Designing a minibinder against a DUF559 domain

The binder covers an arginine-rich surface of the DUF559 domain-containing protein from Hyphomonadaceae, made up of helical residues, a loop and neighbouring strands. Nobody has measured binding here; all structures and outcomes come from a predictive model.

Target sequence: MGTQRNSTQIKRARRFRREANYPERIAWETLRKLRAHGFAVRRQHPVGPYVVDFAITKAQLVIEIDGGIHRLDEVVLRDEIRAQEIRQMGWRVLRVDAQHAIHPDHLWRVVVRAIGME

Starting binder, 91 residues: DEYLEFLKEMLKENMEDFKEDAKELSDELKKEFSKFEKKFNKADIKDLKEMKKYMKEFDKIFKKEEDQYAEMYKKKKKKKKKKKKKKGKKK

The predicted pose of the binder on its target:
């Protein structure tokens, strides 16, 4: 009973995450270009107990793509607690809504400003 | 376990990212990465301690990549004089 319910929830979660993770894939194609400017970007980088969406170690910057329009208040609170703990470990945290992260020019401009690449 | 398999998948994805963007890197660094890739793909990694050793080894290669790109960027900025009117800062 628990196993069958978990399998159904996992299938839904995987499909949901695949669709919600699309902004992260678009963001990666934008952010990886920073390498040519001297800022290498890692995706799915471990920071303490967390795996962050993107990390720029040279700038001590974590970039998190916050979920889509389906987000619950509980998920939003967890994201703020996560960000506070990451900051306590010495990282700066830049949170970008998925709706904005899919726009390469916008994402580029925000991140370039955050790392001081002007 | 699931976490170990996740870490293996994560490193494999990072290695593919490296290969896709590595065309301008030195032949020496490309060879170092190829040796690492063969070693990792043949390894039978059974625990997190061993997995972390591979992750640290890849981190060293990644730092060398980062340094090479940083140096190329610095050189392009220093050459700005004659190339500036054509493209501003770079060719």
């Amino acid at each position: 009973m628990g196993t069958q319910r978990n399998s159904t929830q996992i299938k839904r979660a995987r499909r949901f995450r695949r669709e919600a993770n699309y902004p992260e894939r678009i963001a990666w194609e934008t952010l990886r270009k920073l390498r040519a400017h001297g800022f290498a970007v890692r995706r799915q980088h471990p920071v303490g107990p967390y795996v962050v969406d993107f990390a720029i170690t040279k700038a001590q910057l974590v970039i998190e793509i916050d979920g889509g329009i389906h987000r619950l208040d509980e998920v939003v609170l967890r994201d703020e607690i996560r960000a506070q703990e990451i900051r306590q470990m010495g990282w700066r945290v830049l949170r970008v809504d998925a709706q904005h992260a899919i726009h390469p020019d916008h994402l580029w401009r925000v991140v370039v400003r955050a790392i001081g690449m002007e | 376990d699931e976490y170990l398999e996740f870490l293996k998948e994560m490193l494999k994805e990072n290695m593919e990212d490296f290969k896709e963007d590595a065309k301008e890197l030195s032949d020496e660094l490309k060879k170092e990465f190829s040796k690492f890739e063969k070693k990792f793909n043949k390894a039978d990694i059974k625990d997190l301690k061993e997995m972390k050793k591979y992750m640290k080894e890849f981190d060293k290669i990644f730092k060398k990549e980062e340094d090479q790109y940083a140096e190329m960027y610095k050189k392009k900025k220093k050459k700005k004089k004659k190339k500036k009117k054509k493209k501003g800062k770079k060719k």

At the start, binder helix 1 lies against the target's V51, Q44, W28, R43, R32 and R35, while helix 3 meets R42, A40, R35 and H37. Each round modifies the current lead, the best design so far, and is compared with it. Replacements always refer to the binder.

Round 1 is Y3F, following which predicted binding is enhanced. Y3, early in helix 1, has no stable contact, whereas phenylalanine rests against the target's N6 and I10. Removing the hydroxyl probably makes the ring a better partner for the nonpolar isoleucine. This variant becomes the current lead.

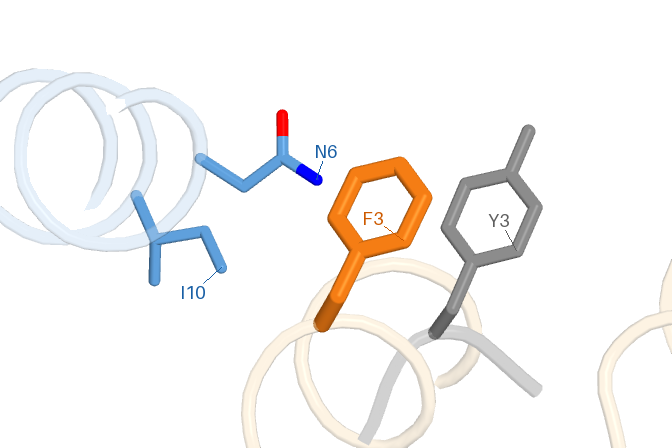
Y3F beside target N6 and I10, with the old side chain gray, the new one orange and target residues blue. These views use one predicted model apiece and draw its polar contacts as dashes; the text counts only contacts that most of the models share.

For round 2's E9D+M10A+E13L variant, modelled binding improves. In helix 1, position 9 gives up salt bridges to target R14 and R17, position 10 moves from P46 to Q44, and L13 lies against R43 and Q44 where glutamate touched R17. Binder F3 now reaches target P49, L7 reaches P46, and N14 hydrogen-bonds to R42. A smaller residue at 10 and a nonpolar one at 13 may seat the helix better, though their shares cannot be separated. All three are carried forward.

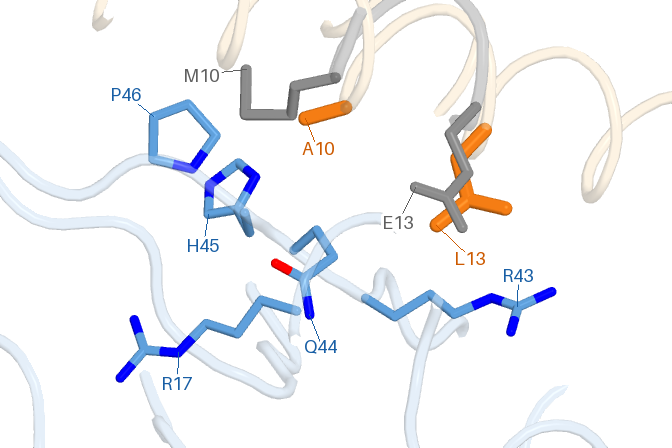
E13L and M10A with target R17, R43, Q44, H45 and P46.

Round 3 brings D17S+F18I+F62M, and the predicted outcome is a loss of affinity. S17 stays against target W28 and gains a backbone hydrogen bond with R35, but lacks aspartate's salt bridge to R43. I18 only grazes R35, and M62 in helix 3 keeps R42 while leaving A40. The missing bridge is one possible cause, and the current lead stays.

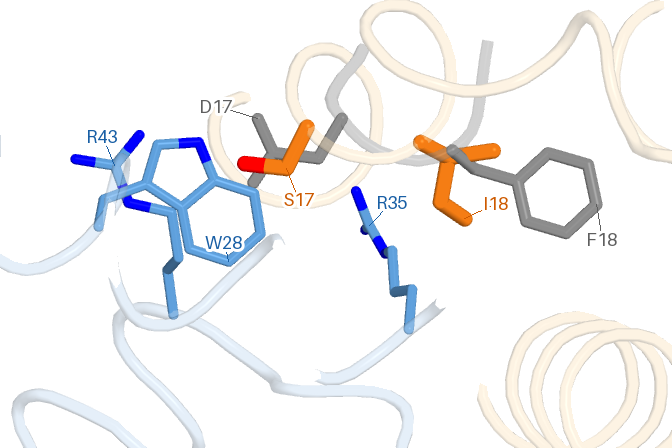
D17S and F18I with target W28, R35 and R43.

Following D9N in round 4, computed binding is essentially unaltered. Neither residue holds a contact with the target, so the charge here seems to matter little. A few contacts elsewhere drop out without evident cost, and D9 is kept.

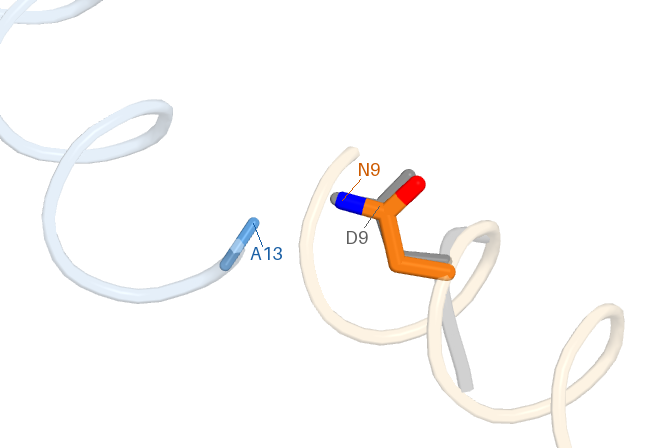
D9N near target A13, with the old binder laid onto the new pose.

For round 5's D17F+E66F+Y69D, predicted binding deteriorates. F17 lies against target R17, R43 and Q44 but cannot form the salt bridge. In helix 3, F66 spreads over R35 and G38 to A40, giving up glutamate's hydrogen bond to the A40 backbone, while D69 adds a bridge to R35. The binder shifts, and the new packing apparently fails to repay the lost polar contacts. The variant is dropped.

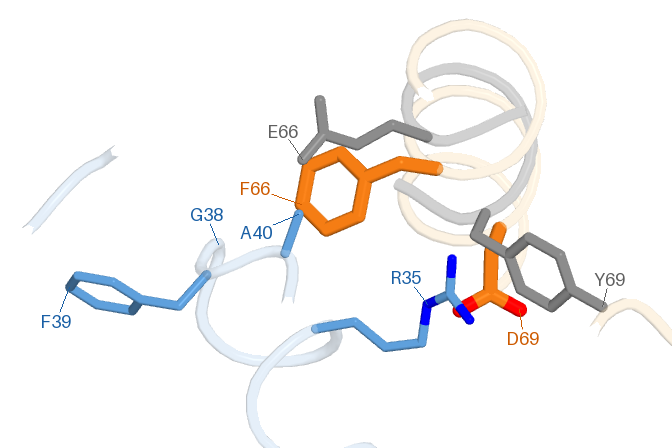
E66F and Y69D with target R35, G38, F39 and A40, the old binder laid onto the new pose.

Round 6 tests D17I+Y69Q, with a large predicted loss of affinity. I17 touches target W28 and R43 without pairing charges, and Q69 rests on R35 as tyrosine did. Binder N14 also loses its hydrogen bond to R42. Weaker polar anchoring of helix 1 is a plausible reason, although glutamine may contribute. Neither replacement is kept.

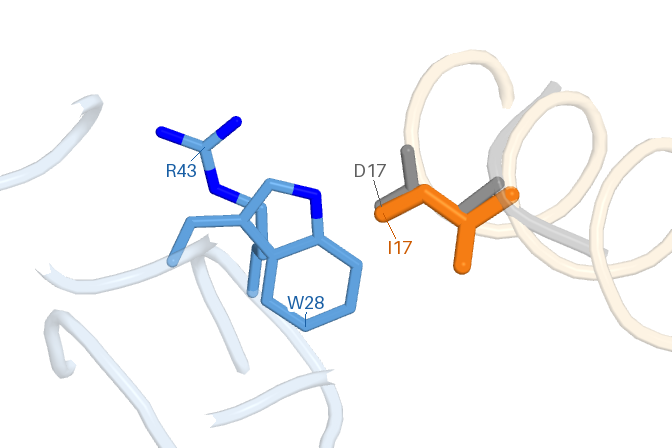
D17I with target W28 and R43.

Following N14Y+E66D in round 7, predicted binding is sharply reduced. In the current lead, N14 hydrogen-bonds to target R42 and the R43 backbone, and E66 to the A40 backbone. The variant cannot be placed reliably, so its contacts are unknown. Tyrosine may be too bulky, or aspartate too short, and both are discarded.

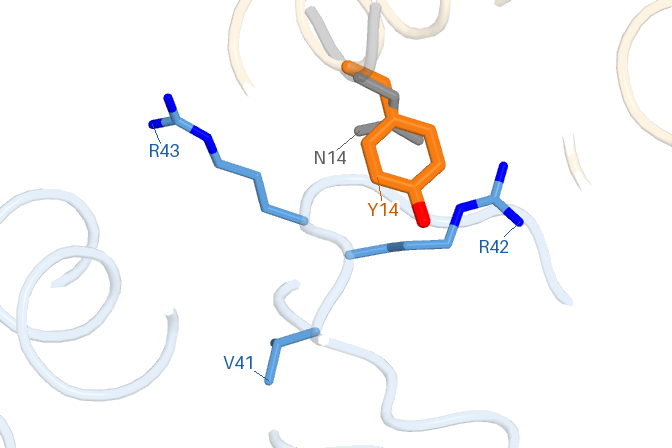
N14Y with target V41, R42 and R43, the variant laid onto the earlier design's pose.

For round 8's A22I, modelled binding worsens. This binder loop position only brushes target R35 with either side chain, and binder Y69 and Y73 even gain contact with A36. The contacts do not explain the result. Alanine stays.

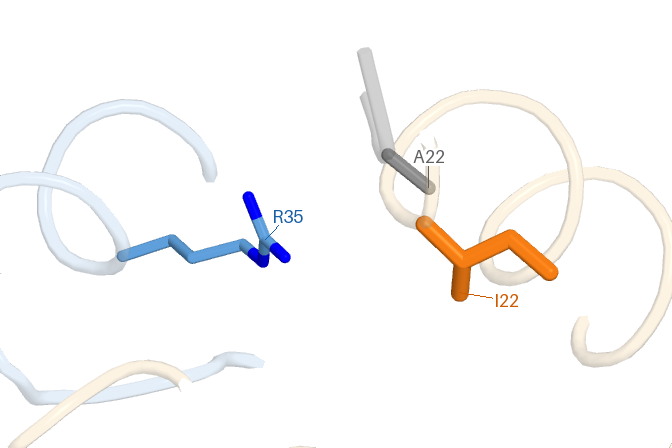
A22I beside target R35.

Round 9 combines E2T+D9E+D17V, and the prediction is a steep fall in affinity. Positions 2 and 9 make no lasting contact before or after. V17 keeps target W28 but loses the R43 bridge, while binder E66 leaves A40 for T57 and the K58 backbone. Position 17 is the likeliest cause, being the only one of the three at the interface. The current lead stands.

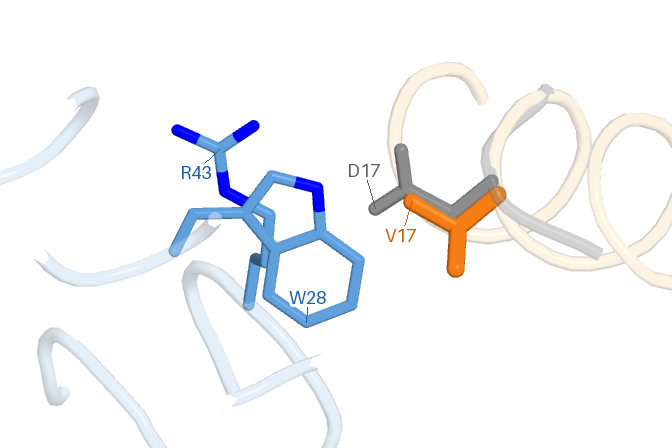
D17V with target W28 and R43.

Following L13D+D21Y+F58D in round 10, computed binding is greatly reduced. L13 had covered target R43 and Q44, D21 had bridged R32 and R35, and F58 in helix 3 had leaned on R42. No dependable binding position emerges. The set is rejected, and it suggests that acids cannot simply stand in for nonpolar packing, even beside arginines, though losing D21 could also be responsible.

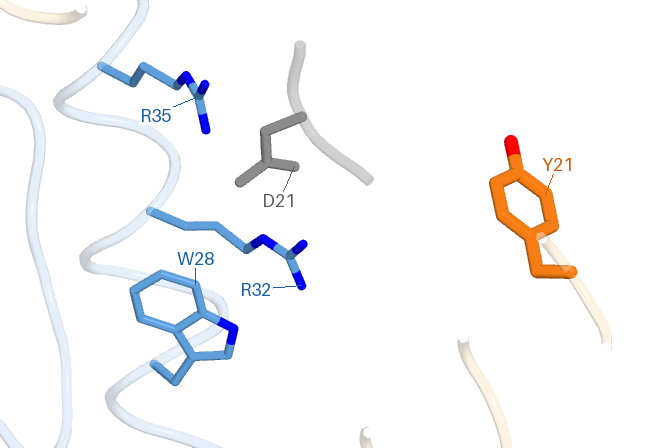
D21Y with target W28, R32 and R35, the variant laid onto the earlier design's pose.

For round 11's K12E+F62M+Y69T, predicted binding improves. Position 12 stays out of contact, though its charge reversal may suit this basic surface. M62 keeps target R42 and releases A40, and T69 sits against A36 and G38 instead of R35. Binder E66 gains G38, and N14 packs against R42. Slimmer side chains may let helix 3 fit the target loop more closely. This becomes the current lead, so F62M, also present in round 3, is acceptable in this company.

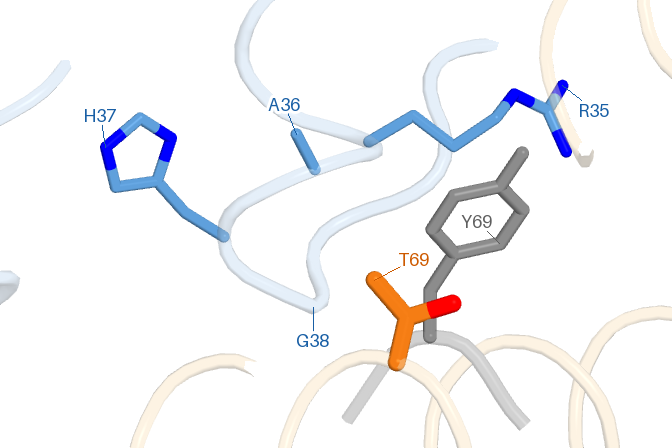
Y69T with target R35, A36, H37 and G38.

Round 12 introduces F3H+T69N, for a predicted gain of affinity. By now position 3 only skims target G48, with either ring. N69 trades threonine's packing for a hydrogen bond to the R35 backbone, which suits a short amide and may underlie the gain. Binder A10 also picks up target P46, and L13 regains Q44. Both replacements are carried forward.

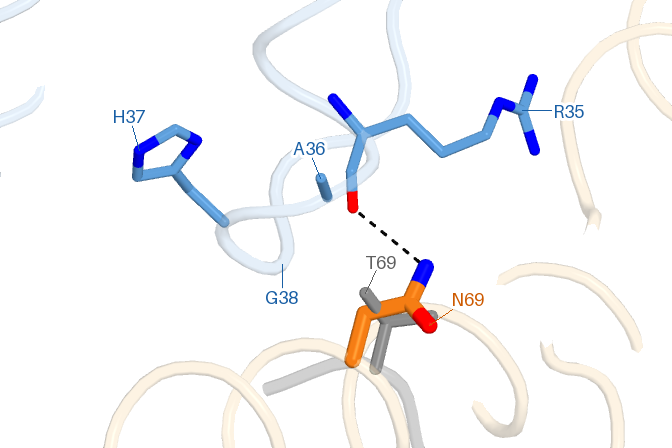
T69N with target R35, A36, H37 and G38.

Following L13I+D17E+E65D in round 13, modelled binding is much reduced. I13 leaves target R43 for R17. E17 keeps the R43 bridge and adds a hydrogen bond to W28, while D65 in helix 3 still bridges R35 but no longer packs against it. The binder moves, pulling L7 and A10 off P46. Every charge is conserved, so length and branching evidently matter too. The variant is set aside.

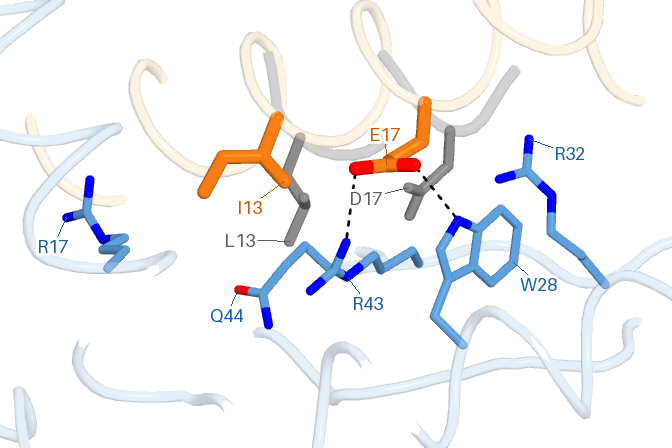
D17E and L13I with target R17, W28, R32, R43 and Q44, the old binder laid onto the new pose.

For round 14's D21W+N69T, predicted binding deteriorates markedly. W21 touches target R35 but forfeits the R32 salt bridge, T69 exchanges the backbone hydrogen bond for packing on R35 and G38, and the binder shifts. Since threonine served in an earlier lead, suspicion falls more on tryptophan. Neither is retained.

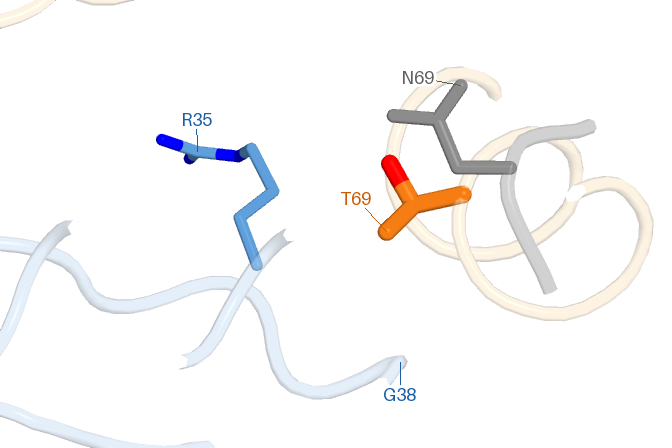
N69T with target R35 and G38, the old binder laid onto the new pose.

Round 15 tries F18E+E65R+K77R, with a large drop in predicted affinity. E18 gains a salt bridge to target R35, and R77 in helix 3 gains one to E118. R65, however, puts a positive charge beside R35 where glutamate had paired with it, and the pose changes. Repulsion plausibly outweighs the new bridges. The current lead remains.

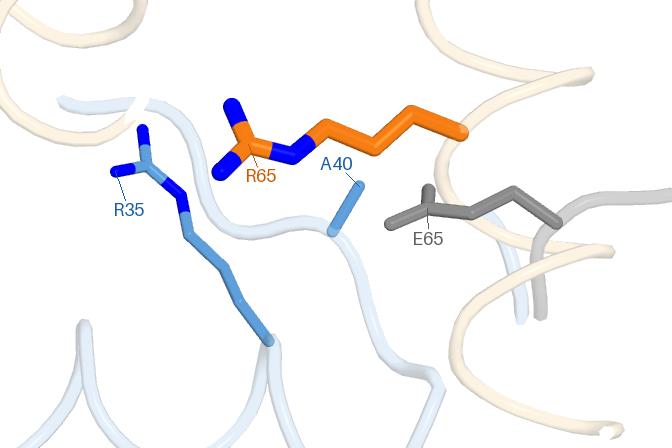
E65R with target R35 and A40.

Following F6I+D21E+N69L in round 16, computed binding is reduced. F6 in helix 1 covered target P46 and V51, whereas I6 hardly reaches V51. E21 bridges both R32 and R35, but L69 replaces the backbone hydrogen bond with packing on R35 and A40. The binder shifts, and its D59 loses the bridge to R42. Losing the ring or the amide may be to blame, and the set is dropped.

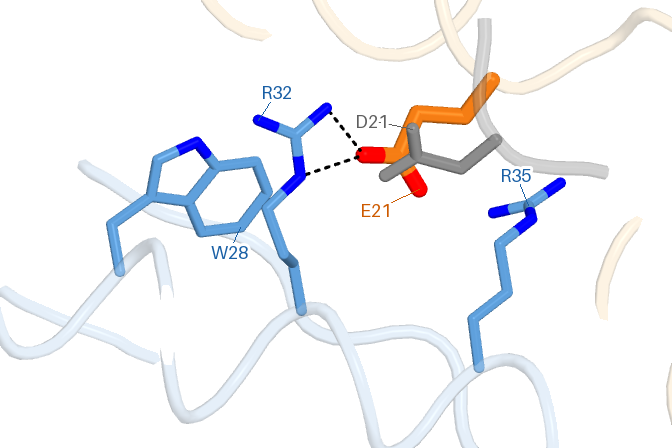
D21E with target W28, R32 and R35.

For round 17's A70S, predicted binding persists about unchanged. Both residues sit in helix 3 at the fringe of target H37, G38 and K58, and the hydroxyl finds no evident partner. Alanine is kept.

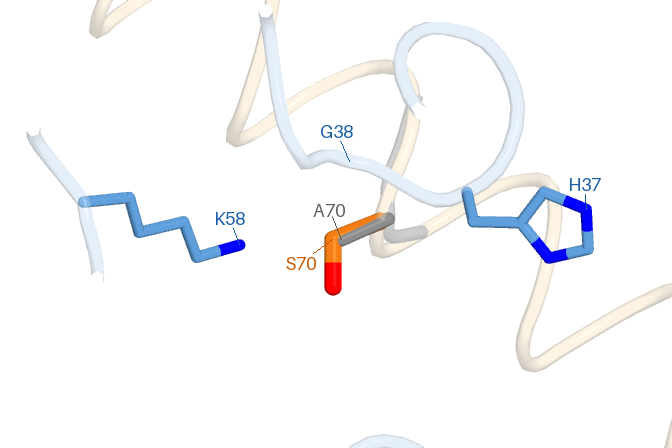
A70S with target H37, G38 and K58.

The best design overall is that of round 12, with a confidently modelled interface and far better predicted binding than the start. It carries Y3H+E9D+M10A+K12E+E13L+F62M+Y69N.

Final binder: DEHLEFLKDALELNMEDFKEDAKELSDELKKEFSKFEKKFNKADIKDLKEMKKYMKEFDKIMKKEEDQNAEMYKKKKKKKKKKKKKKGKKK

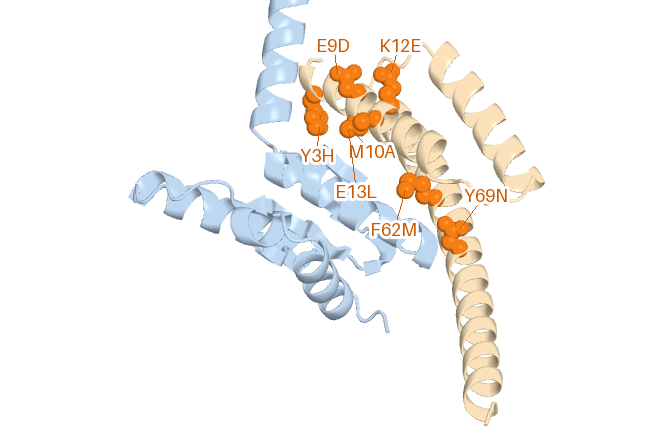
The final complex, with the target pale blue, the binder pale orange and side chains that differ from the start as orange spheres.

For this target, the predictions favor a binder that combines well-placed acids with close packing. Binder D17 pairs with target R43, E20 and D21 with R32, D59 with R42, and E65 with R35. Along helix 1, aromatic F6, nonpolar L7 and small A10 gather around target P46, while L13 covers R43 and Q44 and compact N14 meets R42. Along helix 3, M62 rests on R42 and Y73 on H37, and the polar E66 and N69 hydrogen-bond to the backbone of A40 and R35. Positions 9 and 70 tolerate the small changes tested alone.

The predictions disfavor replacing D17, even in a variant using glutamate, and likewise bulky rings at 14, 21 or 66, a positive charge at 65, and isoleucine at 22. Most of these were tested alongside other replacements, so individual blame remains an inference. Extra salt bridges alone do not ensure better predicted binding, and the side chains appear to need the right length and shape as well as the right charge.